Student: The target is a pilus assembly protein from Lichenicola, perhaps one domain of it, and the binder is an antibody Fv, VH plus VL. Residues are numbered sequentially along each chain, not by an antibody scheme. Here are the starting sequences.
Target: MALLSPALVMLFLGTFEITQLIRVKTKMALAAQVIQDMVASQNSATASTLKIAYSGGQLVMAPFTGAGLTAAIASVTFNSSGAANTVAWQMLEGNATGMTKSAACTLAARMSLGSDSVIVVTTTYAYTPVLSYMLGKNYLLTQVTFGRPRNTGSISGPNTSPAGLTGNC
Starting design: VH: EVQLVESGGGLIQPGGSLRLSCAASGFTFSSYNMSWVRQAPGKGLEWVSVIYTEGFTFYADSVKGRFTISRDNSKNTLYLQMSSLRAEDTAVYYCARVDYGYFDYWGQGTMVTVSS VL: DIQMTQSPFTLSASVGDRVTITCRASQSILYPVNWYQQKPGKAPKLLIYANGALASGVPSRFSGSESGTDFTLTISSLQPEDFATYYCQQNNLSSYTFGQGTKVEIK

Modelled complex:
């Protein structure tokens, strides 16, 4: 019969929580990439096809719950001089708060070379460690992914974007 | 109809403790994040704390370590446990429902006065 | 630490005037700004969310917009019921910040 000290138990629990945090971050990065890839492969996006892309990201989160995942998905168009010009549409999934126009345009500009438009996806994930009340920490993880449309210069989107989140940069 | 009713305010001496309650009705309480926002007499709004459905809690720096937000989904009730109260904590305390990062419904507020 | 600086603090206007209230963020912000109306002795009421989406029951004379770090609430034609204090609000999901408020008064 082995007797473990309280300090060794806490060290094991701490190592386990750090490992789970790394796993959550890895899964979240993969989920964001899946959402971005699914959107970038479309010629036109509707509310339903964007919901499907978001649902794909939620499934990737397994074994962590997909319920904690949010996604803001935007298309930013560029003018003839190559500068980010307009947020053409933005769709919010999973109770996402969205992106300001200036943030969406700034993020898209990091990807501007040779594109008429860029798809920007910002995801968040709310993660509570098993010992969260004992450690007092909550983790709100954020991932930004972006990419060029694969089959067209820009992907048309739903006309149900939230007012104030679209228009000139 | 969404309703939020705060209670538990009153007069307390500095260093004292007080627990505020917010009874919620007219919506699925367990599905919404909840927040406390306060307003000192004649002053602007100041966010106090939020509790997420996932169990996350966050606090304004001015109350961190002294206030604890909690909820009981079986009773549809939000709580704010306040301790080490100071005169600057004197305010009307509002219970608010959070949706998409904004406060869409507010209670009537309960007054907390911290005075010798 | 994002600060929201609201201007003007007080605004005198007549019924029918176009009123503009500005909230300036201390730096670029990722998440949109929301606006609240508060009448004396009453709880605040959500007016605008996501920079410019009208809350339920809010008249179309209210609008919101974003330019850089400036977020603007506009009342196109002020009505008697619009005399109130207006607050902007920002969050980064773990912290919520209100502007100082703008009191709109009858001239």
């Amino acid at each position: 019969m082995a007797l473990l000290s309280p300090a060794l138990v806490m060290l094991f629990l701490g190592t386990f929580e750090i490992t789970q945090l790394i796993r959550v971050k890895t899964k979240m990065a993969l989920a964001a990439q899946v959402i971005q890839d699914m959107v970038a492969s479309q010629n036109s996006a509707t509310a339903s096809t964007l919901k499907i892309a978001y649902s794909g990201g939620q499934l990737v989160m397994a074994p962590f719950t997909g319920a904690g995942l949010t996604a803001a998905i935007a298309s930013v168009t560029f003018n003839s001089s190559g500068a980010a010009n307009t947020v053409a549409w933005q769709m919010l999934e999973g109770n996402a708060t969205g992106m300001t126009k200036s943030a969406a345009c700034t993020l898209a500009a990091r990807m501007s070379l040779g594109s008429d438009s860029v798809i920007v996806v910002t995801t968040t994930y709310a993660y509570t460690p098993v010992l969260s009340y004992m450690l007092g920490k909550n983790y709100l993880l954020t991932q930004v992914t972006f990419g060029r449309p694969r089959n067209t210069g820009s992907i048309s989107g739903p006309n149900t974007s939230p007012a104030g989140l679209t228009g000139n940069c | 109809e969404v309703q939020l009713v705060e209670s538990g305010g009153g007069l307390i001496q500095p260093g004292g403790s007080l627990r505020l309650s917010c009874a919620a009705s007219g919506f699925t309480f367990s599905s919404y994040n909840m927040s406390w926002v306060r307003q000192a007499p004649g002053k602007g709004l100041e966010w106090v704390s939020v509790i997420y459905t996932e169990g996350f809690t966050f606090y304004a720096d001015s109350v961190k370590g002294r206030f604890t937000i909690s909820r009981d989904n079986s009773k549809n009730t939000l709580y704010l446990q306040m301790s080490s109260l100071r005169a600057e904590d004197t305010a009307v305390y509002y219970c608010a429902r959070v949706d998409y990062g904004y406060f869409d419904y507010w209670g009537q507020g309960t007054m907390v006065t911290v005075s010798s | 630490d994002i600060q929201m600086t609201q201007s003007p603090f007080t605004l005198s206007a007549s019924v029918g005037d176009r009123v503009t209230i500005t909230c300036r963020a201390s730096q670029s912000i990722l998440y949109p700004v929301n606006w609240y109306q508060q009448k004396p002795g009453k709880a605040p009421k959500l007016l605008i969310y996501a920079n410019g989406a009208l809350a339920s029951g809010v008249p179309s004379r209210f609008s919101g917009s974003e330019s850089g770090t400036d977020f603007t609430l506009t009342i196109s034609s002020l009505q008697p019921e619009d005399f109130a204090t207006y607050y902007c609000q920002q969050n980064n999901l773990s912290s919520y910040t209100f502007g100082q408020g703008t009191k709109v008064e009858i001239k």
Where on the target does the binder sit?

Tutor: On a surface built from several segments. Helices supply A67, G68, K101, S102, A103, A163, G164 and L165; strands supply L92, T124, A126, Y127, Y139, L140 and T142; loops supply T65, N95 to T100, T128, N138 and P162. It is mostly small or nonpolar, with threonines and asparagines scattered through it and a positive charge at K101. VH covers the A126 to L140 side with its second CDR and reaches N95 with Y100. VL covers T97 to S102, plus A163 to L165. Everything here is computed, structures and outcomes alike: nobody has made these proteins or measured their binding.

Student: The first variant carries three VL edits: I29→L, Y31→L and L93→F. What were the old residues doing?

Tutor: I29 hydrogen-bonds the target's T100 through its backbone, Y31 packs against T97, and L93 packs against T124. The variant is strongly disfavored by the calculation, so the starting design remains the working design. The three replacements keep those contacts, and F93 adds L140. The losses are in VH: F56 lets go of Y139 and L140, and F58 lets go of L140. Phenylalanine is bulkier than leucine, so F93 may be crowding the VH side chains away from L140. That is an inference, and the three edits are not separated.

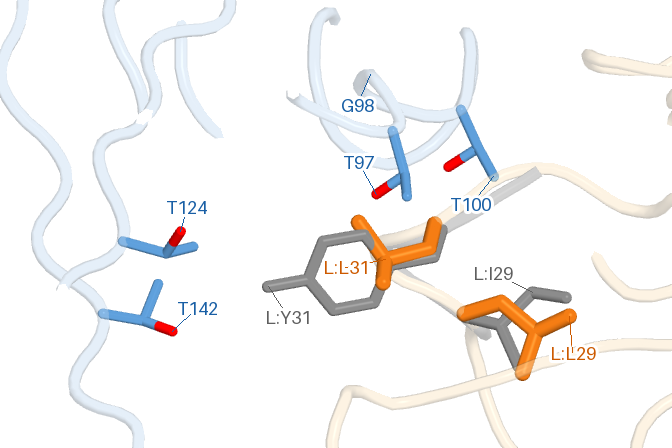
VL Y31→L and I29→L near the target's T97, G98, T100, T124 and T142, with old side chains in gray, new ones in orange and target residues in blue. Here and below, any dashes link polar atoms that lie close in one sampled model; some don't hold up in repeat predictions, and the text doesn't count them.

Student: Next, VH F58→H with VL S94→W. F58 packs on the target's L140, and S94 only grazes that same leucine. Does the swap pay?

Tutor: It makes next to no difference: the variant scores level with the working design, which is kept. H58 has no steady contact with the target, while W94 now packs on L140. Nearby, VH Y52 gains A126, but F56 loses A126, Y127 and T128. A large aromatic side chain from VL may be replacing what VH gave up at L140, which would fit a level result.

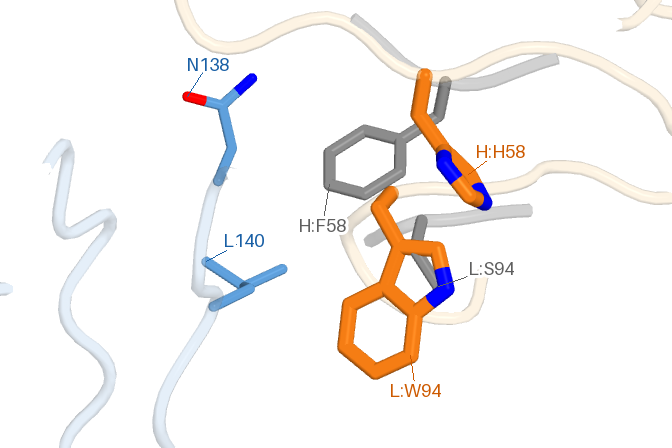
VL S94→W and VH F58→H beside the target's N138 and L140.

Student: Now VH F56→P and VL S94→T. F56 is the busiest VH residue, touching A126, Y127, T128, N138, Y139 and L140. S94 still has only its light touch on L140.

Tutor: This pair is computed to be favorable, by a plain margin, and both edits are carried forward. P56 keeps A126, Y127 and N138 but gives up the other three. T94 packs on L140. Around them, Y52 gains A126, T57 gains a hydrogen bond to N138, and F58 moves from L140 to Y139, while E54 loses A126. Threonine has a methyl group that serine lacks, which may suit nonpolar L140. The smaller proline may also leave its neighbors more room, but the pair can't be split into separate credits.

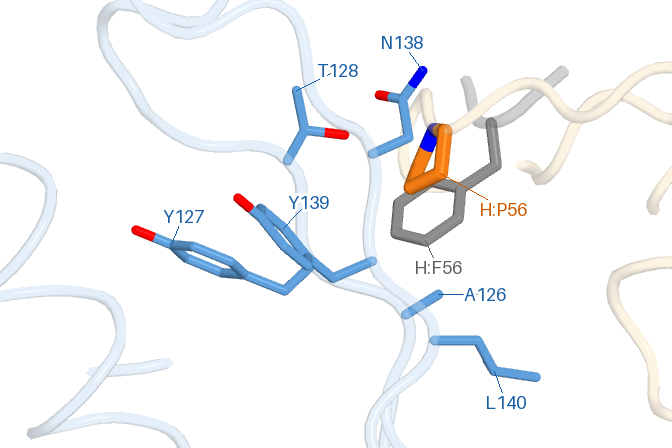
VH F56→P facing the target's A126, Y127, T128, N138, Y139 and L140.

Student: The following variant changes neighbors in the second VL CDR: N51→H and G52→W. N51's side chain hydrogen-bonds the backbone of the target's G164 and packs on G164 and L165. G52 sits lightly against A163 and G164.

Tutor: It scores far below the working design, which stays unchanged. Neither new side chain is placed reliably in the model, so there are no new contacts to interpret. Both are bulkier than what they replace, and this stretch may simply lack the space.

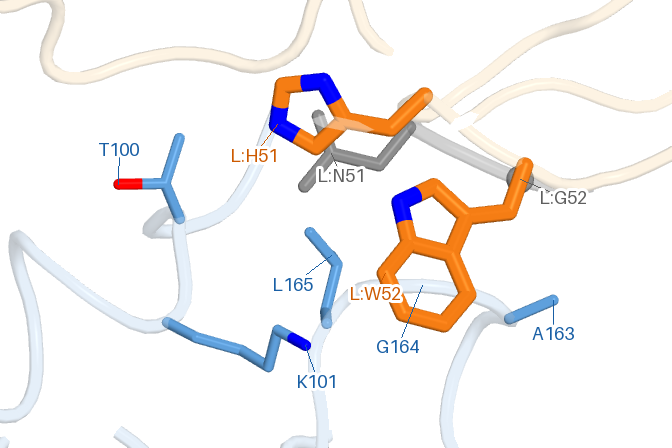
VL N51→H and G52→W near the target's T100, K101, A163, G164 and L165.

Student: What about VH Y100→R together with VL L30→V and G52→F? Y100 packs on N95 and A96. L30 packs on M99 and shares a backbone-to-backbone hydrogen bond with T100. G52 is still only brushing A163 and G164.

Tutor: The calculation puts this one below the working design, so none of the three is kept. R100 holds N95 and A96 and adds a hydrogen bond from its backbone to T97. V30 keeps the bond to T100 but trades M99 for A103, and F52 packs on G164. Elsewhere in VL, I29 loses its hydrogen bond to T100, and P32 gains T100 but drops G98 and M99. Valine is smaller than leucine, which may explain why V30 no longer covers M99. Which edit costs most is unknown.

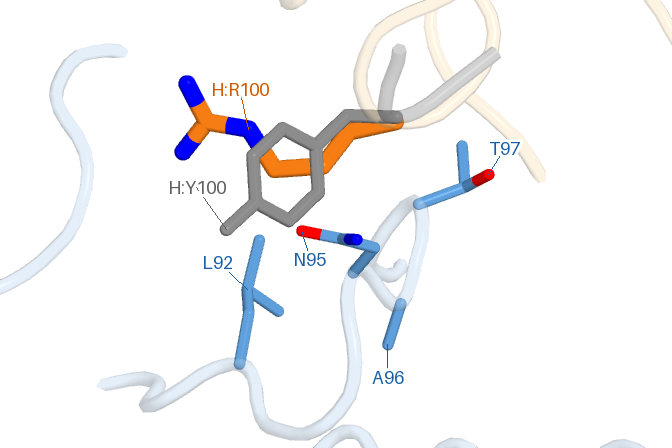
VH Y100→R by the target's L92, N95, A96 and T97.

Student: Y100→R comes up again, this time with VH F58→S and VL A50→L. F58 now packs on N138 and Y139, Y100 on N95 and A96, and A50 on L165.

Tutor: No real change is predicted, and the working design stands. S58 makes no steady contact, and P56 loses Y127. R100 covers the same two residues as the tyrosine did. L50 keeps L165 and adds P162. The larger nonpolar side chain at 50 may be making up for what is lost at 58.

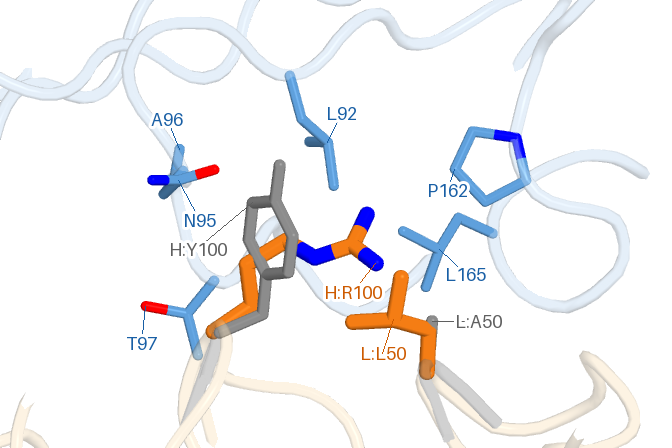
VH Y100→R and VL A50→L near the target's L92, N95, A96, T97, P162 and L165.

Student: Then two glycines are replaced: VH G55→T and VL G52→M. G55 comes close to T128 without really packing, and G52 does the same at A163 and G164.

Tutor: The pair is expected to reduce affinity severely, and both glycines are retained. The model can't settle either new side chain, so the contacts don't explain the drop. Any side chain is larger than glycine's single hydrogen, so crowding is a reasonable guess, but no more than that.

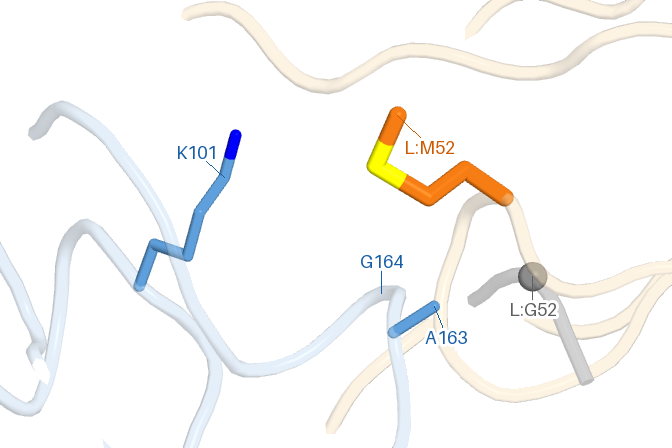
VL G52→M near the target's K101, A163 and G164.

Student: Next come VH E54→T, VH Y100→R and VL L30→K. E54 is packing on G68 at this point. Y100 is on N95 and A96, and L30 is on M99 with its backbone bond to T100.

Tutor: This variant scores above the working design by a plain margin and replaces it, with all three edits carried forward. T54 packs on A67 instead of G68. R100 keeps N95 and A96 and reaches L92 as well. K30 preserves the backbone bond to T100 but loses M99, as does P32. The contacts don't clearly account for the gain. Y100→R was also in two variants that brought no improvement, so it can't be given the credit by itself. Arginine's length may explain the extra reach to L92.

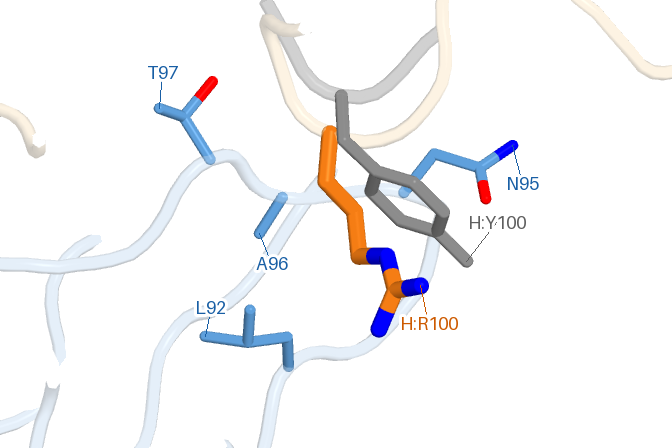
VH Y100→R against the target's L92, N95, A96 and T97.

Student: From that new working design, VL N51→R and T94→D. N51 packs on G164, and T94 packs on L140.

Tutor: It is computed to be very unfavorable, so both edits are dropped. R51 lies close to the target's K101, and D94 still packs on L140. VL E66 loses its packing on T100 and its hydrogen bonds to the backbones of K101 and S102. VH gains a little: F58 reaches L140, and R100's backbone bonds to T97. Two positive charges side by side should repel, which probably hurts here, though D94 may contribute too.

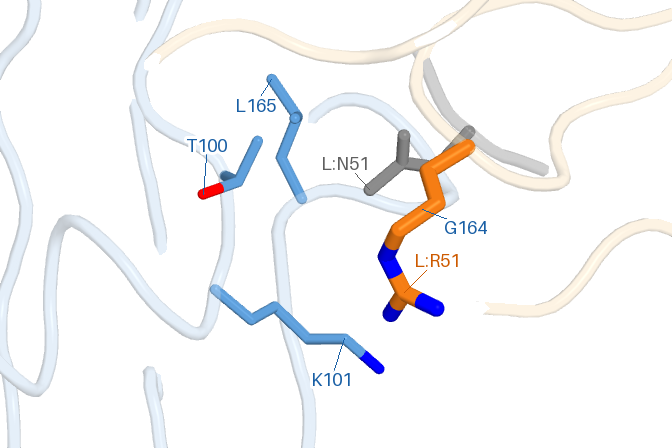
VL N51→R near the target's T100, K101, G164 and L165.

Student: Three neighboring VH edits now: G55→H, T57→H and F58→A. G55 has only slight contact with T128. T57 hydrogen-bonds N138, including once through its backbone, and F58 packs on N138 and Y139.

Tutor: The trio is disfavored by the calculation, and the working design holds. H55 and H57 make only glancing contact, A58 makes none that lasts, and T57's hydrogen bonds are gone. T54 also loses A67, and P56 loses A126 and Y127. VL picks up some contacts: P32 on M99, N51 on L165, and a backbone-to-backbone bond from G52 to A163. Alanine is probably too small to replace phenylalanine's contacts, but the three edits can't be ranked.

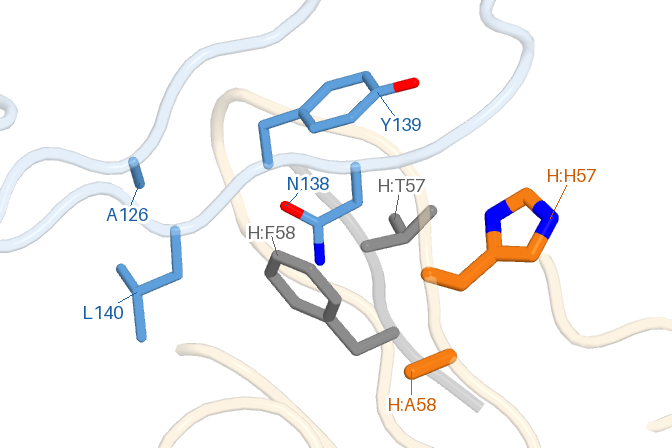
VH F58→A and T57→H near the target's A126, N138, Y139 and L140.

Student: How does VH F58→L with R100→Y do? F58 is on N138 and Y139, while R100 is on L92, N95 and A96.

Tutor: Worse than the working design, which therefore keeps both residues. L58 packs on L140 instead of its old partners. Y100 keeps L92 and N95 and adds a hydrogen bond from its backbone to N95, but loses A96. In VL, P32 gains M99, L93 loses T97, and T94 loses L140. Leucine is smaller than phenylalanine, which may be why it doesn't hold both N138 and Y139. The drop belongs to the pair.

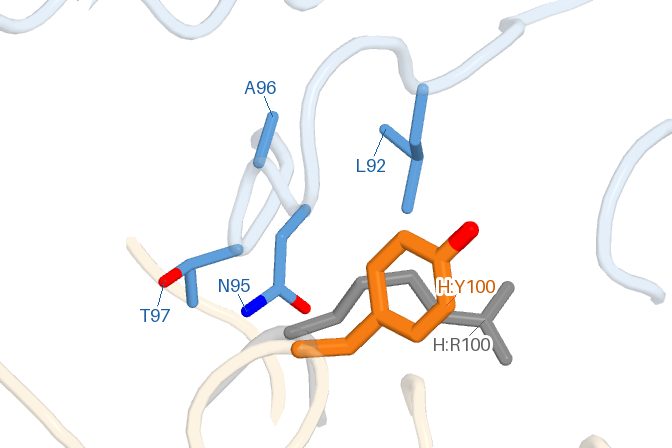
VH R100→Y beside the target's L92, N95, A96 and T97.

Student: Another triple: VH R100→K, VH G101→P and VL P32→L. R100 covers L92, N95 and A96. G101 barely meets T97, and P32 packs on T97, G98 and L165.

Tutor: Affinity is expected to be reduced sharply, and nothing is carried forward. K100 keeps only a backbone hydrogen bond to N95, with no side-chain packing. P101 gains A96 and T97, and L32 holds L165 and T100 but not T97 or G98. The damage spreads through VL: K30 loses its bond to T100, Y31 loses T97, and N51 loses G164. Lysine has arginine's positive charge, so charge alone doesn't seem to secure the contacts at 100.

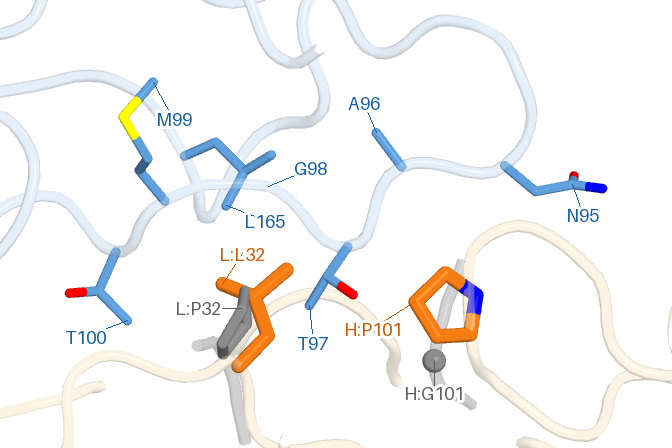
VL P32→L and VH G101→P near the target's N95, A96, T97, G98, M99, T100 and L165.

Student: And VH Y52→R with VL Y31→R and G52→Y? VH Y52 packs on A126, VL Y31 packs on T97, and VL G52 is still just touching A163 and G164.

Tutor: The calculation rates this far below the working design, so all three originals stay. None of the new side chains settles into a dependable position. Two aromatic residues that were packing have become charged ones, which may suit these uncharged spots poorly, but the contacts alone can't confirm it.

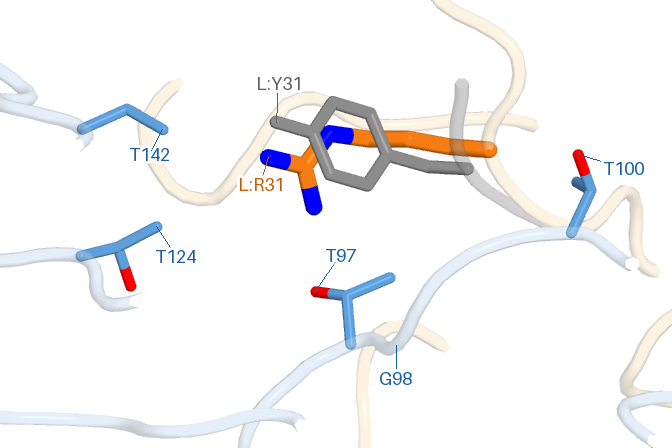
VL Y31→R near the target's T97, G98, T100, T124 and T142.

Student: This one returns two positions to their starting residues, VH P56→F and VL K30→L, and adds VL A53→Q. P56 packs on A126, Y127 and N138, K30 has its backbone bond to T100, and A53 lightly meets A163.

Tutor: It is computed to be highly unfavorable, and the working design is unchanged. F56 regains Y139 and L140, L30 regains M99, and Q53's side chain hydrogen-bonds A163's backbone. But Y52 loses A126, T54 loses A67, and T57 loses its backbone bond to N138. The bulkier phenylalanine may be pushing its neighbors aside, so more contacts for one residue need not mean a better interface.

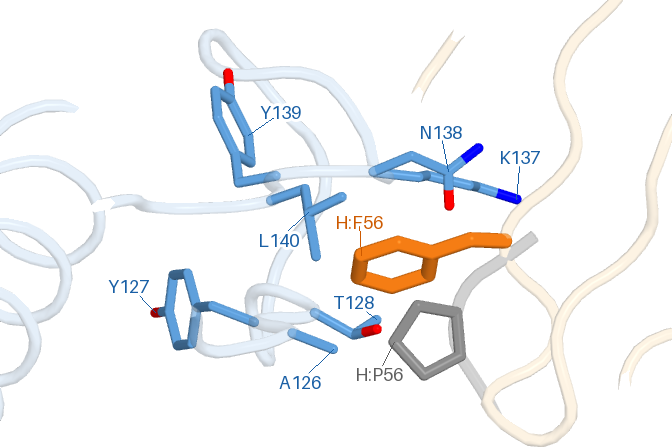
VH P56→F near the target's A126, Y127, T128, K137, N138, Y139 and L140.

Student: Which design comes out on top overall?

Tutor: The one with VH E54→T, F56→P and Y100→R, and VL L30→K and S94→T. It is predicted to be far better than the start.
Final design: VH: EVQLVESGGGLIQPGGSLRLSCAASGFTFSSYNMSWVRQAPGKGLEWVSVIYTTGPTFYADSVKGRFTISRDNSKNTLYLQMSSLRAEDTAVYYCARVDRGYFDYWGQGTMVTVSS VL: DIQMTQSPFTLSASVGDRVTITCRASQSIKYPVNWYQQKPGKAPKLLIYANGALASGVPSRFSGSESGTDFTLTISSLQPEDFATYYCQQNNLTSYTFGQGTKVEIK

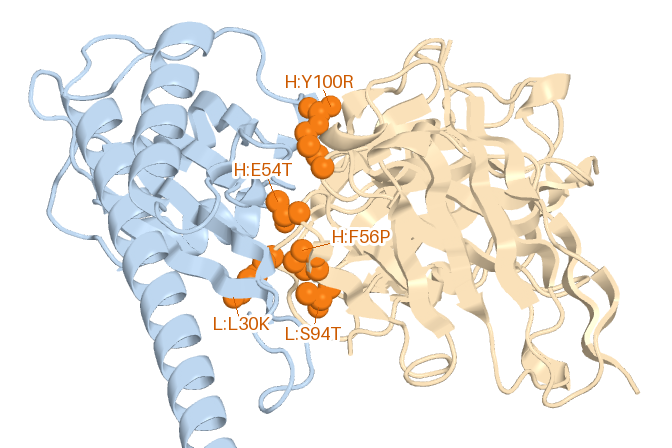
The whole final complex, with the target in pale blue, the binder in pale orange and the side chains that differ from the start as orange spheres.

Student: So what does this target want from a binder?

Tutor: Mostly compact side chains that fit together, as far as the predictions go. On the VH side, they favor proline at 56, beside A126, Y127 and N138, with T57 bonding to N138 and Y52 on A126. T54 rests on A67. At 100, arginine spans L92, N95 and A96, though its own value is unproven. F58 contributes contacts, yet histidine and serine there came out level in combination with other edits, so it looks less critical.

On the VL side, keep Y31 and P32 at T97, and L93 across T97, T124 and L140. Threonine at 94 suits L140; tryptophan is tolerated, while aspartate appeared only in a poor variant. A50 meets L165, and a larger nonpolar residue may fit. N51 belongs at G164, with E66 bonding to K101 and S102. At 30, the backbone bond to T100 persists with leucine, valine or lysine, and lysine is in the best design.

Avoid bulk at VL G52, where all four replacements sat in losing variants, and be wary of filling VH G55. Avoid extra positive charge near K101. Most of these edits were tried in company, so these are leanings, not isolated effects.